# Mutating a minibinder against a Vibrio AraC family regulator

The target is an AraC family transcriptional regulator from an unclassified Vibrio, possibly just one domain of it.

Target sequence: METQLFKPSALAYKRVTGPYGENYELPCEQLYQWSEEKGVADSQWIFVYRDDPQVTSPQDCRTDICLLVPDDTEITGIVSKAHFDGGRYAFIRKVINDKSEYPLMWQQLLREAGKQFEWDDDRTCVCFELYHSYDMETHIADVSFCIAVK

Starting minibinder: MRRPLFDLGPEEYEARAREIKAQFLAIVREARREGWPPREVSARARAVLREAGVRLNPLFVGYFFIDPLTGEALEDGVEDFLAVLRNQYRRRQ

Backbone model:
């Protein structure tokens, strides 16, 4: 299983509270427009899922839609600021053609990574989806499914 | 109070891991027989880990015991989870 080392950075993000996969359109558009205004439109996008949907009610689930931005980026206006610790992540990258593939990729990642690496639960972003591309009309996406490892 | 699973020596670890495997299998089989929802399966599996002193990120437990598309309890996920526990144990030694 492949690993990647990420540099520490600032996080610029919008939080969506509610069922995973829903109501992401407006926050994504707002974050995109903000990124152009700040000159960081080339930044990496990650989606951080903060809650276990099997024990958290759907309406209480939190998704942080994030850009990994340079540390000196002024984060003001309608976006929130946090810190990305960086570090080593195990990952699987796949072009996703259907929404049903997402939970299968998470299952595969967690089962494989858990047998090979020691998980690192001390990171601010323990697991996330990194989007290399996303087609807004077809919803086809090139995604890395990432989990923090030591 | 029992010693945490990952603090045990190798022989004690293997004995306790067999007990934990039997507990997970019992949960999965009862869940399939009774039609338990995913939350109930996850809660019972977490209780087994809590009693064993295992601290795992709670976001991950359900992906071993529950089919993410159907919600059905997965018996083959038990072996995978035991393999994960063994790897985590070995890395902490």
């Amino acid at each position: 299983m492949e690993t990647q080392l990420f540099k520490p950075s600032a996080l610029a993000y919008k939080r969506v509270t509610g069922p995973y996969g829903e109501n992401y359109e407006l926050p994504c558009e707002q974050l995109y427009q903000w990124s152009e205004e700040k000159g960081v439109a080339d930044s990496q996008w990650i989606f951080v899922y903060r809650d276990d949907p099997q024990v958290t009610s759907p309406q209480d689930c939190r998704t942080d839609i994030c850009l990994l931005v340079p540390d000196d980026t002024e984060i003001t206006g309608i976006v929130s600021k946090a810190h990305f610790d960086g570090g080593r992540y195990a990952f699987i990258r796949k072009v996703i053609n259907d929404k049903s593939e997402y939970p299968l990729m998470w299952q595969q990642l967690l089962r494989e990574a858990g047998k090979q690496f020691e998980w690192d639960d001390d990171r601010t972003c323990v697991c996330f989806e990194l989007y290399h591309s996303y087609d807004m009309e077809t919803h086809i996406a090139d995604v890395s499914f990432c989990i923090a490892v030591k | 109070m029992r010693r945490p699973l990952f603090d045990l020596g190798p022989e004690e670890y293997e004995a306790r891991a067999r007990e934990i495997k039997a507990q997970f299998l019992a949960i999965v089989r009862e869940a399939r027989r009774e039609g338990w929802p995913p939350r109930e399966v996850s809660a019972r599996a977490r209780a087994v880990l809590r009693e064993a002193g295992v601290r795992l990120n709670p976001l991950f437990v359900g992906y071993f015991f529950i089919d993410p598309l159907t919600g059905e309890a997965l018996e083959d996920g038990v072996e995978d989870f035991l393999a994960v526990l063994r790897n985590q144990y070995r890395r902490r030694q």

All structures and binding effects described here were predicted by a computer model, not measured.

## Trial 1: Asn87→Trp

Asn87→Trp, in the binder's fourth helix, was predicted to be severely damaging relative to the starting design, which remained the template (the best design so far). Asparagine had hydrogen-bonded to the backbone of target Gly114 and Phe117. Tryptophan bonded to the Lys115 backbone instead, and binder Asp80 and Ala83 lost their packing on that lysine. The bulky ring probably disturbed a close polar fit.

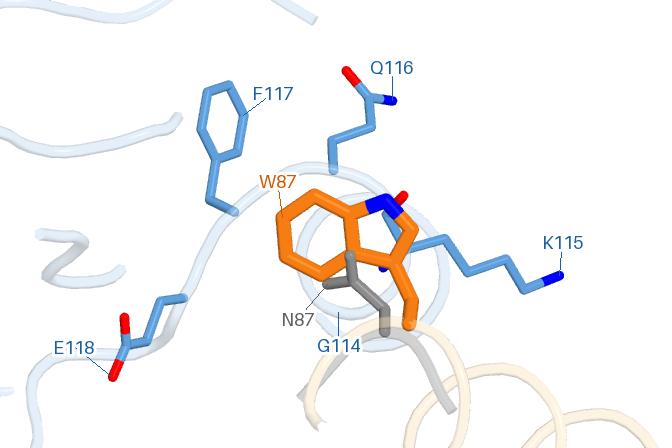
Binder Asn87→Trp beside target Gly114 to Glu118, with the old side chain gray, the new one orange and target residues blue. Throughout, dashed lines are the polar contacts of just the one model drawn; the text goes by what most predictions agree on, which may be fewer bonds.

## Trial 2: Asn57→Arg

The loop mutation Asn57→Arg was predicted to be tolerated, with no gain, and was not kept. Arginine rested against target Asp121 and Val126, which asparagine had only grazed, but formed no salt bridge.

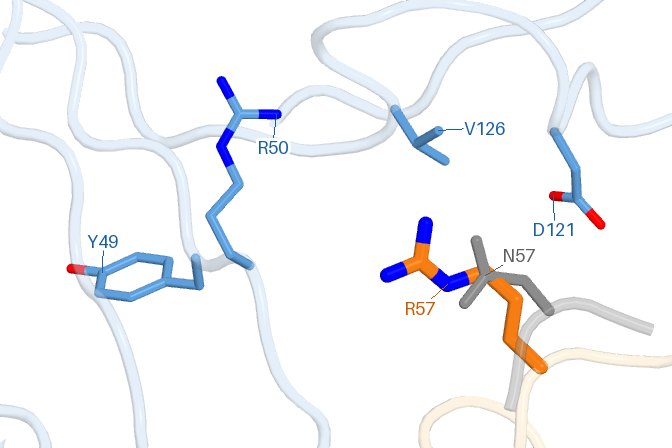
Binder Asn57→Arg with target Tyr49, Arg50, Asp121 and Val126.

## Trial 3: Asn87→Ser

Asn87→Ser was predicted to be damaging and was dropped. Serine bonded to the backbone of target Gly114 and Lys115 but lost the bond to Phe117 and the packing on Gln116. Since both a larger and a smaller residue fared worse, asparagine's reach and amide group seemed to match this stretch of backbone.

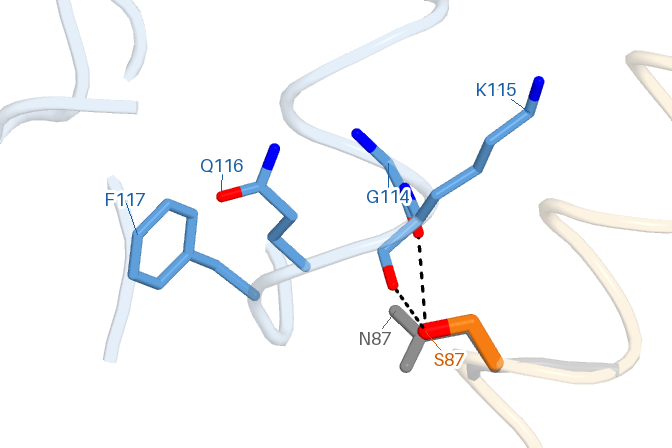
Binder Asn87→Ser with target Gly114, Lys115, Gln116 and Phe117.

## Trial 4: Leu56→Phe/Gly62→Ser

Together, Leu56→Phe/Gly62→Ser were predicted to be advantageous, and the pair entered the template. In the third helix, Ser62 hydrogen-bonded to target Asp52 and packed on Gln54, which glycine had hardly reached. In the preceding loop, Phe56 gave up leucine's contact with target Trp119 and only brushed Asp121. Binder Asp76 also gained a salt bridge to target Arg111. A hydroxyl is a natural partner for a carboxylate, but neither mutation was tested alone, so the credit could not be divided.

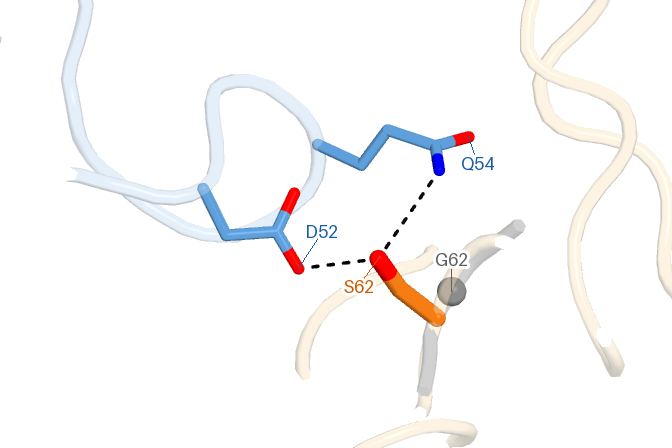
Binder Gly62→Ser with target Asp52 and Gln54.

## Trial 5: Asp80→Ile

In the fourth helix, Asp80→Ile was predicted to be tolerated, leaving the template unchanged. Aspartate's salt bridges to target Arg111 and Lys115 gave way to simple packing on Arg111, while binder Gln88 gained bonds to the backbone of target Gly114 and Trp119. Either these compensated, or the salt bridges had contributed little, as is common when water competes for the charges.

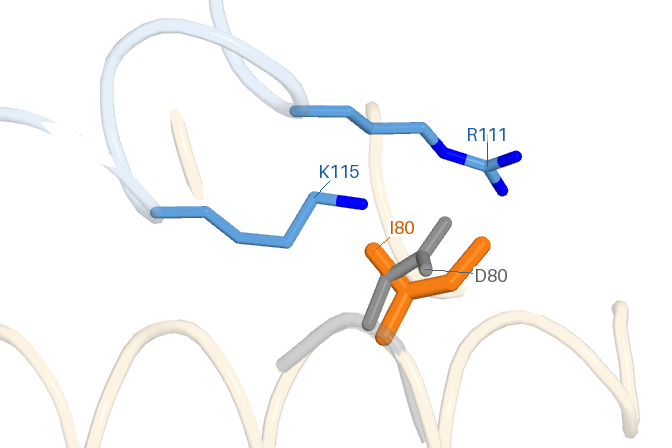
Binder Asp80→Ile with target Arg111 and Lys115.

## Trial 6: Phe64→Gln/Leu74→Met

The combination Phe64→Gln/Leu74→Met was predicted to be damaging and was discarded. Phe64, in the third helix, had packed on target Leu110, Arg111 and Trp119, whereas glutamine kept only the main-chain hydrogen bond to Arg111. Loop position 74 stayed on the fringe of target Gln107 and Arg111. Losing the ring was the likelier cause, although the pairing left this unproven.

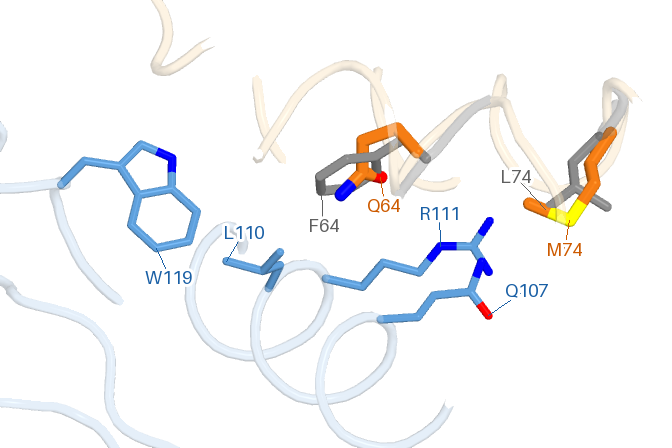
Binder Phe64→Gln/Leu74→Met with target Gln107, Leu110, Arg111 and Trp119.

## Trial 7: Arg91→Leu

Near the binder's C-terminus, Arg91→Leu was predicted to be tolerated but was not adopted. Leucine still touched target Glu118 while losing arginine's bond to the Gln116 backbone and its packing on Phe117. Those contacts apparently mattered little.

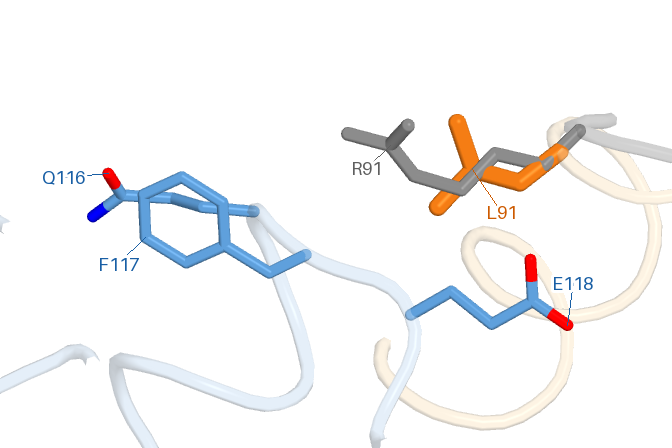
Binder Arg91→Leu with target Gln116, Phe117 and Glu118.

## Trial 8: Phe64→Arg

Phe64→Arg was predicted to be severely damaging, so phenylalanine stayed. Arginine hydrogen-bonded to the backbone of target Leu110 but no longer packed on that residue or Trp119, and binder Phe60 lost contact with target Val126. A positive charge probably suited neither the hydrophobic patch nor the adjacent target Arg111.

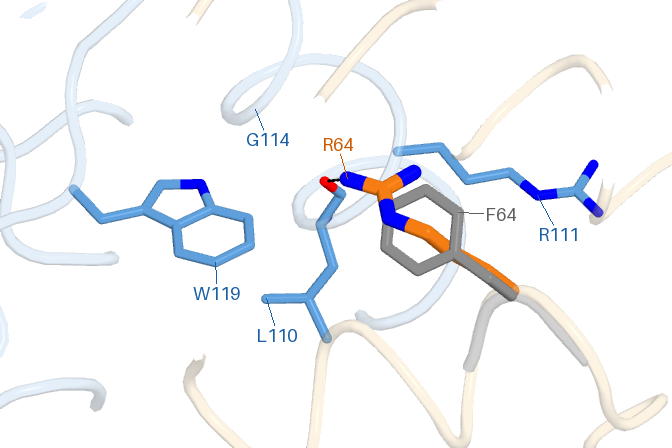
Binder Phe64→Arg with target Leu110, Arg111, Gly114 and Trp119.

## Trial 9: Asp67→Gln

The loop mutation Asp67→Gln was predicted to be highly damaging and was set aside. Its own contacts did not explain this: aspartate had merely skimmed target Gln54, and glutamine skimmed Pro103. Nearby, however, binder Tyr63, Phe64 and Pro68 lost packing on target Gln107, Trp119 and Pro103, respectively, despite gains elsewhere around target Asp52 and Gln54. Aspartate often stabilizes turns, and here it may have held the loop in shape.

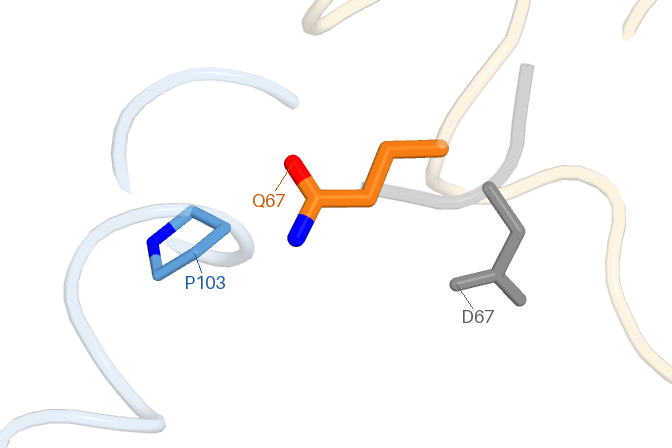
Binder Asp67→Gln with target Pro103.

## Trial 10: Phe64→Tyr

Phe64→Tyr, which added just a hydroxyl, was predicted to be damaging and was not retained. Tyrosine bonded to the backbone of target Leu110 and still touched Arg111, but lost the packing on Leu110 and Trp119. Glutamine and arginine had lost it too, suggesting that this site favored a wholly nonpolar ring over a new hydrogen bond.

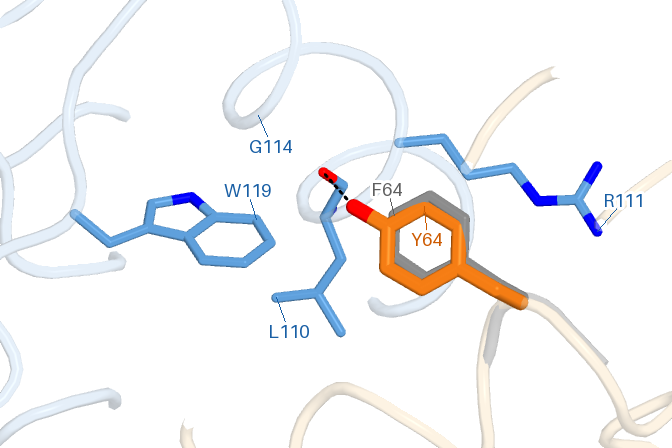
Binder Phe64→Tyr with target Leu110, Arg111, Gly114 and Trp119.

## Trial 11: Tyr63→Gln

Tyr63→Gln, in the third helix, was predicted to be tolerated, and the template stood. Glutamine lost the ring's packing on target Trp106 and Gln107 but still touched Leu110. Its main chain kept the bond to Gln107 and added one to Arg111. Position 63 thus seemed less dependent on an aromatic ring than its neighbor.

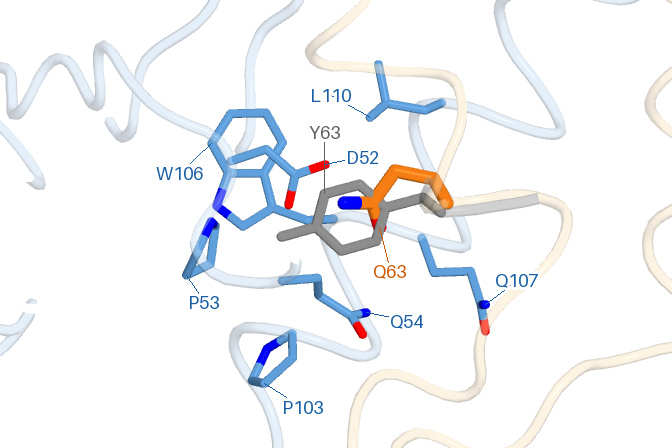
Binder Tyr63→Gln with target residues including Trp106, Gln107 and Leu110.

## Trial 12: Asn57→Arg

Tried again on the template carrying Phe56 and Ser62, Asn57→Arg was predicted to be advantageous and was carried forward. Asparagine had simply rested on target Asp121. Arginine formed a salt bridge with it, bonded to its backbone and packed on Val126, while binder Leu59 gained contact with target Leu110. The salt bridge had been absent in trial 2, so the intervening mutations may have positioned the loop for it. A mutation with no effect in one background can be worth retesting in another.

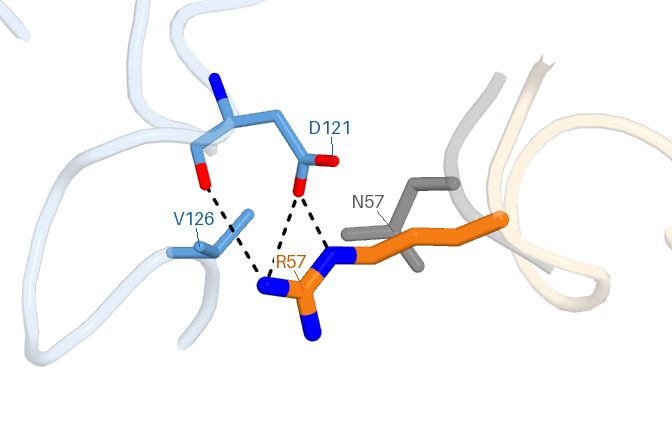
Binder Asn57→Arg with target Asp121 and Val126.

## Trial 13: Arg50→Glu

The charge reversal Arg50→Glu, in the binder's second helix, was predicted to be tolerated and was not taken up. Neither side chain made lasting contact with the target, which probably explained the indifference.

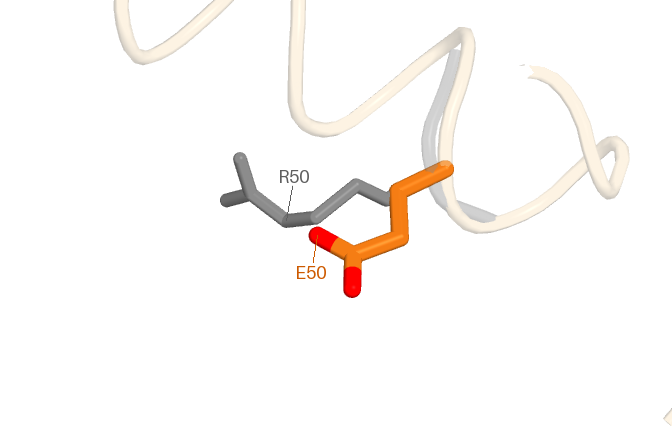
Binder Arg50→Glu, with no target residue near enough to be drawn.

## Trial 14: Val84→Leu

Although conservative, Val84→Leu in the fourth helix was predicted to be damaging, and valine was kept. Both residues packed on target Gly114 and Trp119, so the contacts offered no explanation. The longer leucine may have crowded a space where the binder lay close against a glycine.

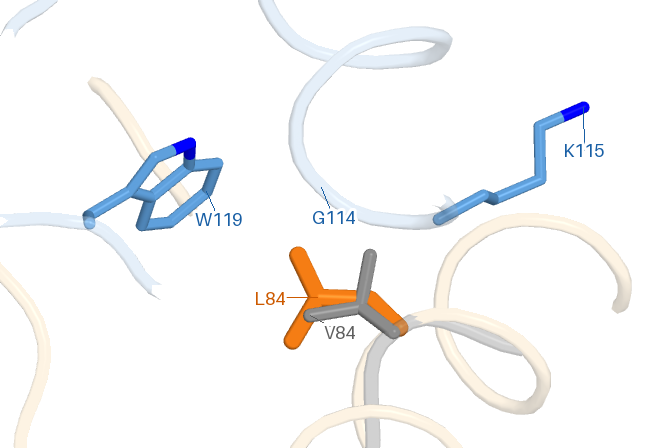
Binder Val84→Leu with target Gly114, Lys115 and Trp119.

## Trial 15: Arg91→Thr

Arg91→Thr was predicted to be tolerated, without displacing the template. Threonine lost arginine's contacts with target Gln116 and Phe117 and scarcely reached Glu118. As with leucine, this suggested that the interface did not rely on position 91.

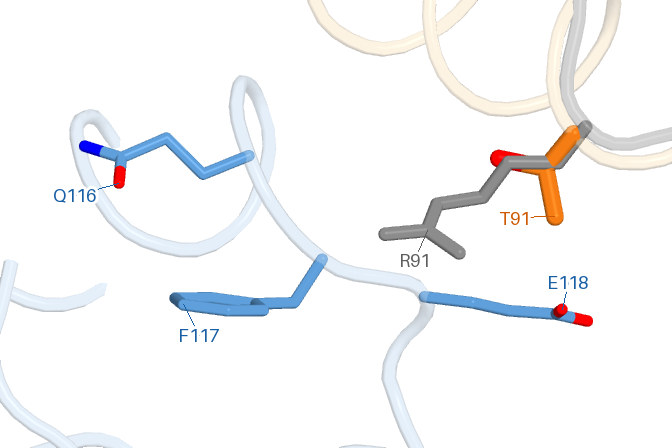
Binder Arg91→Thr with target Gln116, Phe117 and Glu118.

## Trial 16: Gln88→Tyr

In the fourth helix, Gln88→Tyr was predicted to be advantageous and joined the template. Glutamine had only packed on target Glu118. Tyrosine kept that contact and hydrogen-bonded to the Trp119 backbone, while binder Asp80 and Asn87 regained packing on target Lys115 and Gln116. The rigid ring plausibly held its hydroxyl within reach of the target's loop and steadied the helix.

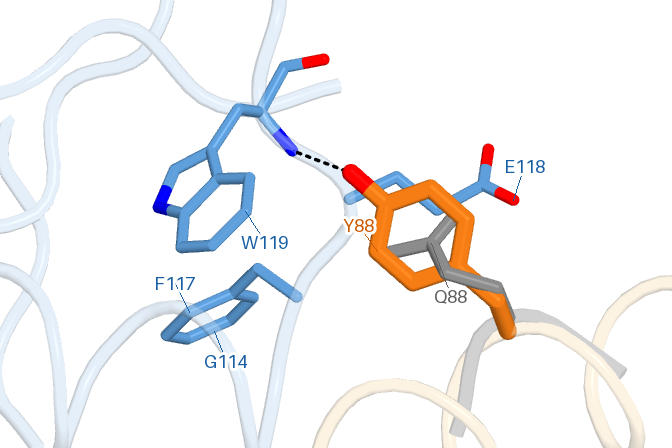
Binder Gln88→Tyr with target Gly114, Phe117, Glu118 and Trp119.

## Trial 17: Pro58→Asn

At the start of the third helix, Pro58→Asn was predicted to be tolerated and was left out. Asparagine packed on target Val55, which proline had only grazed, and the main chain of binder Ser62 bonded to target Gln54. Binder Leu59 lost contact with target Asp52, however, and these changes may have cancelled out.

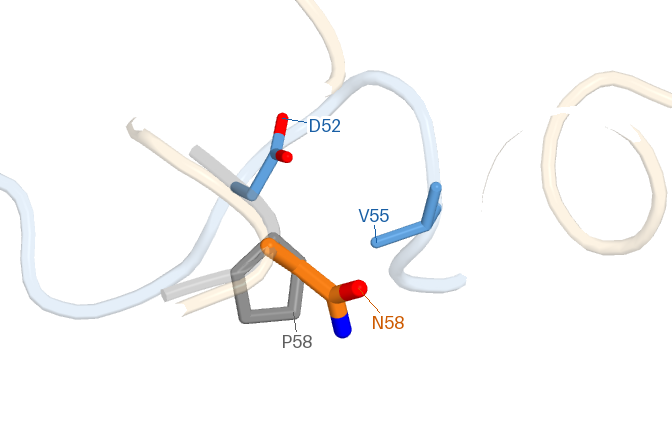
Binder Pro58→Asn with target Asp52 and Val55.

## The final design

The best design came from trial 16 and carried Leu56→Phe/Asn57→Arg/Gly62→Ser/Gln88→Tyr. It was predicted to bind far better than the starting design, with a confidently modelled interface.

Final sequence: MRRPLFDLGPEEYEARAREIKAQFLAIVREARREGWPPREVSARARAVLREAGVRFRPLFVSYFFIDPLTGEALEDGVEDFLAVLRNYYRRRQ

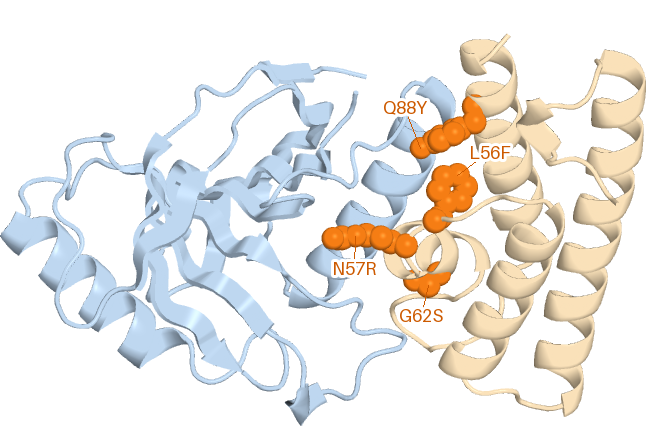
The final complex, with the target pale blue, the binder pale orange and side chains that differ from the start as orange spheres.

## What this target wants from a binder

The predictions favored nonpolar cover for target Leu110 and Trp119, supplied in the final model by binder Phe56, Leu59, Phe60, Phe64 and Val84. Phenylalanine was preferred at position 64, and compact valine at 84.

Around this patch, the favored designs had precisely placed polar groups. Binder Asn87 bonded to the backbone of target Gly114 and Phe117, and binder Tyr88 to that of target Trp119. Binder Arg57 paired with target Asp121, and binder Ser62 with target Asp52. Arg57 helped only alongside Phe56 and Ser62, whose separate contributions remained unknown.

Binder positions 50, 58, 63, 80 and 91 accepted the substitutions tried. The predictions argued against polar or charged groups at 64, extra length at 84, a much larger or smaller residue at 87, and glutamine in place of Asp67, even though that aspartate hardly met the target.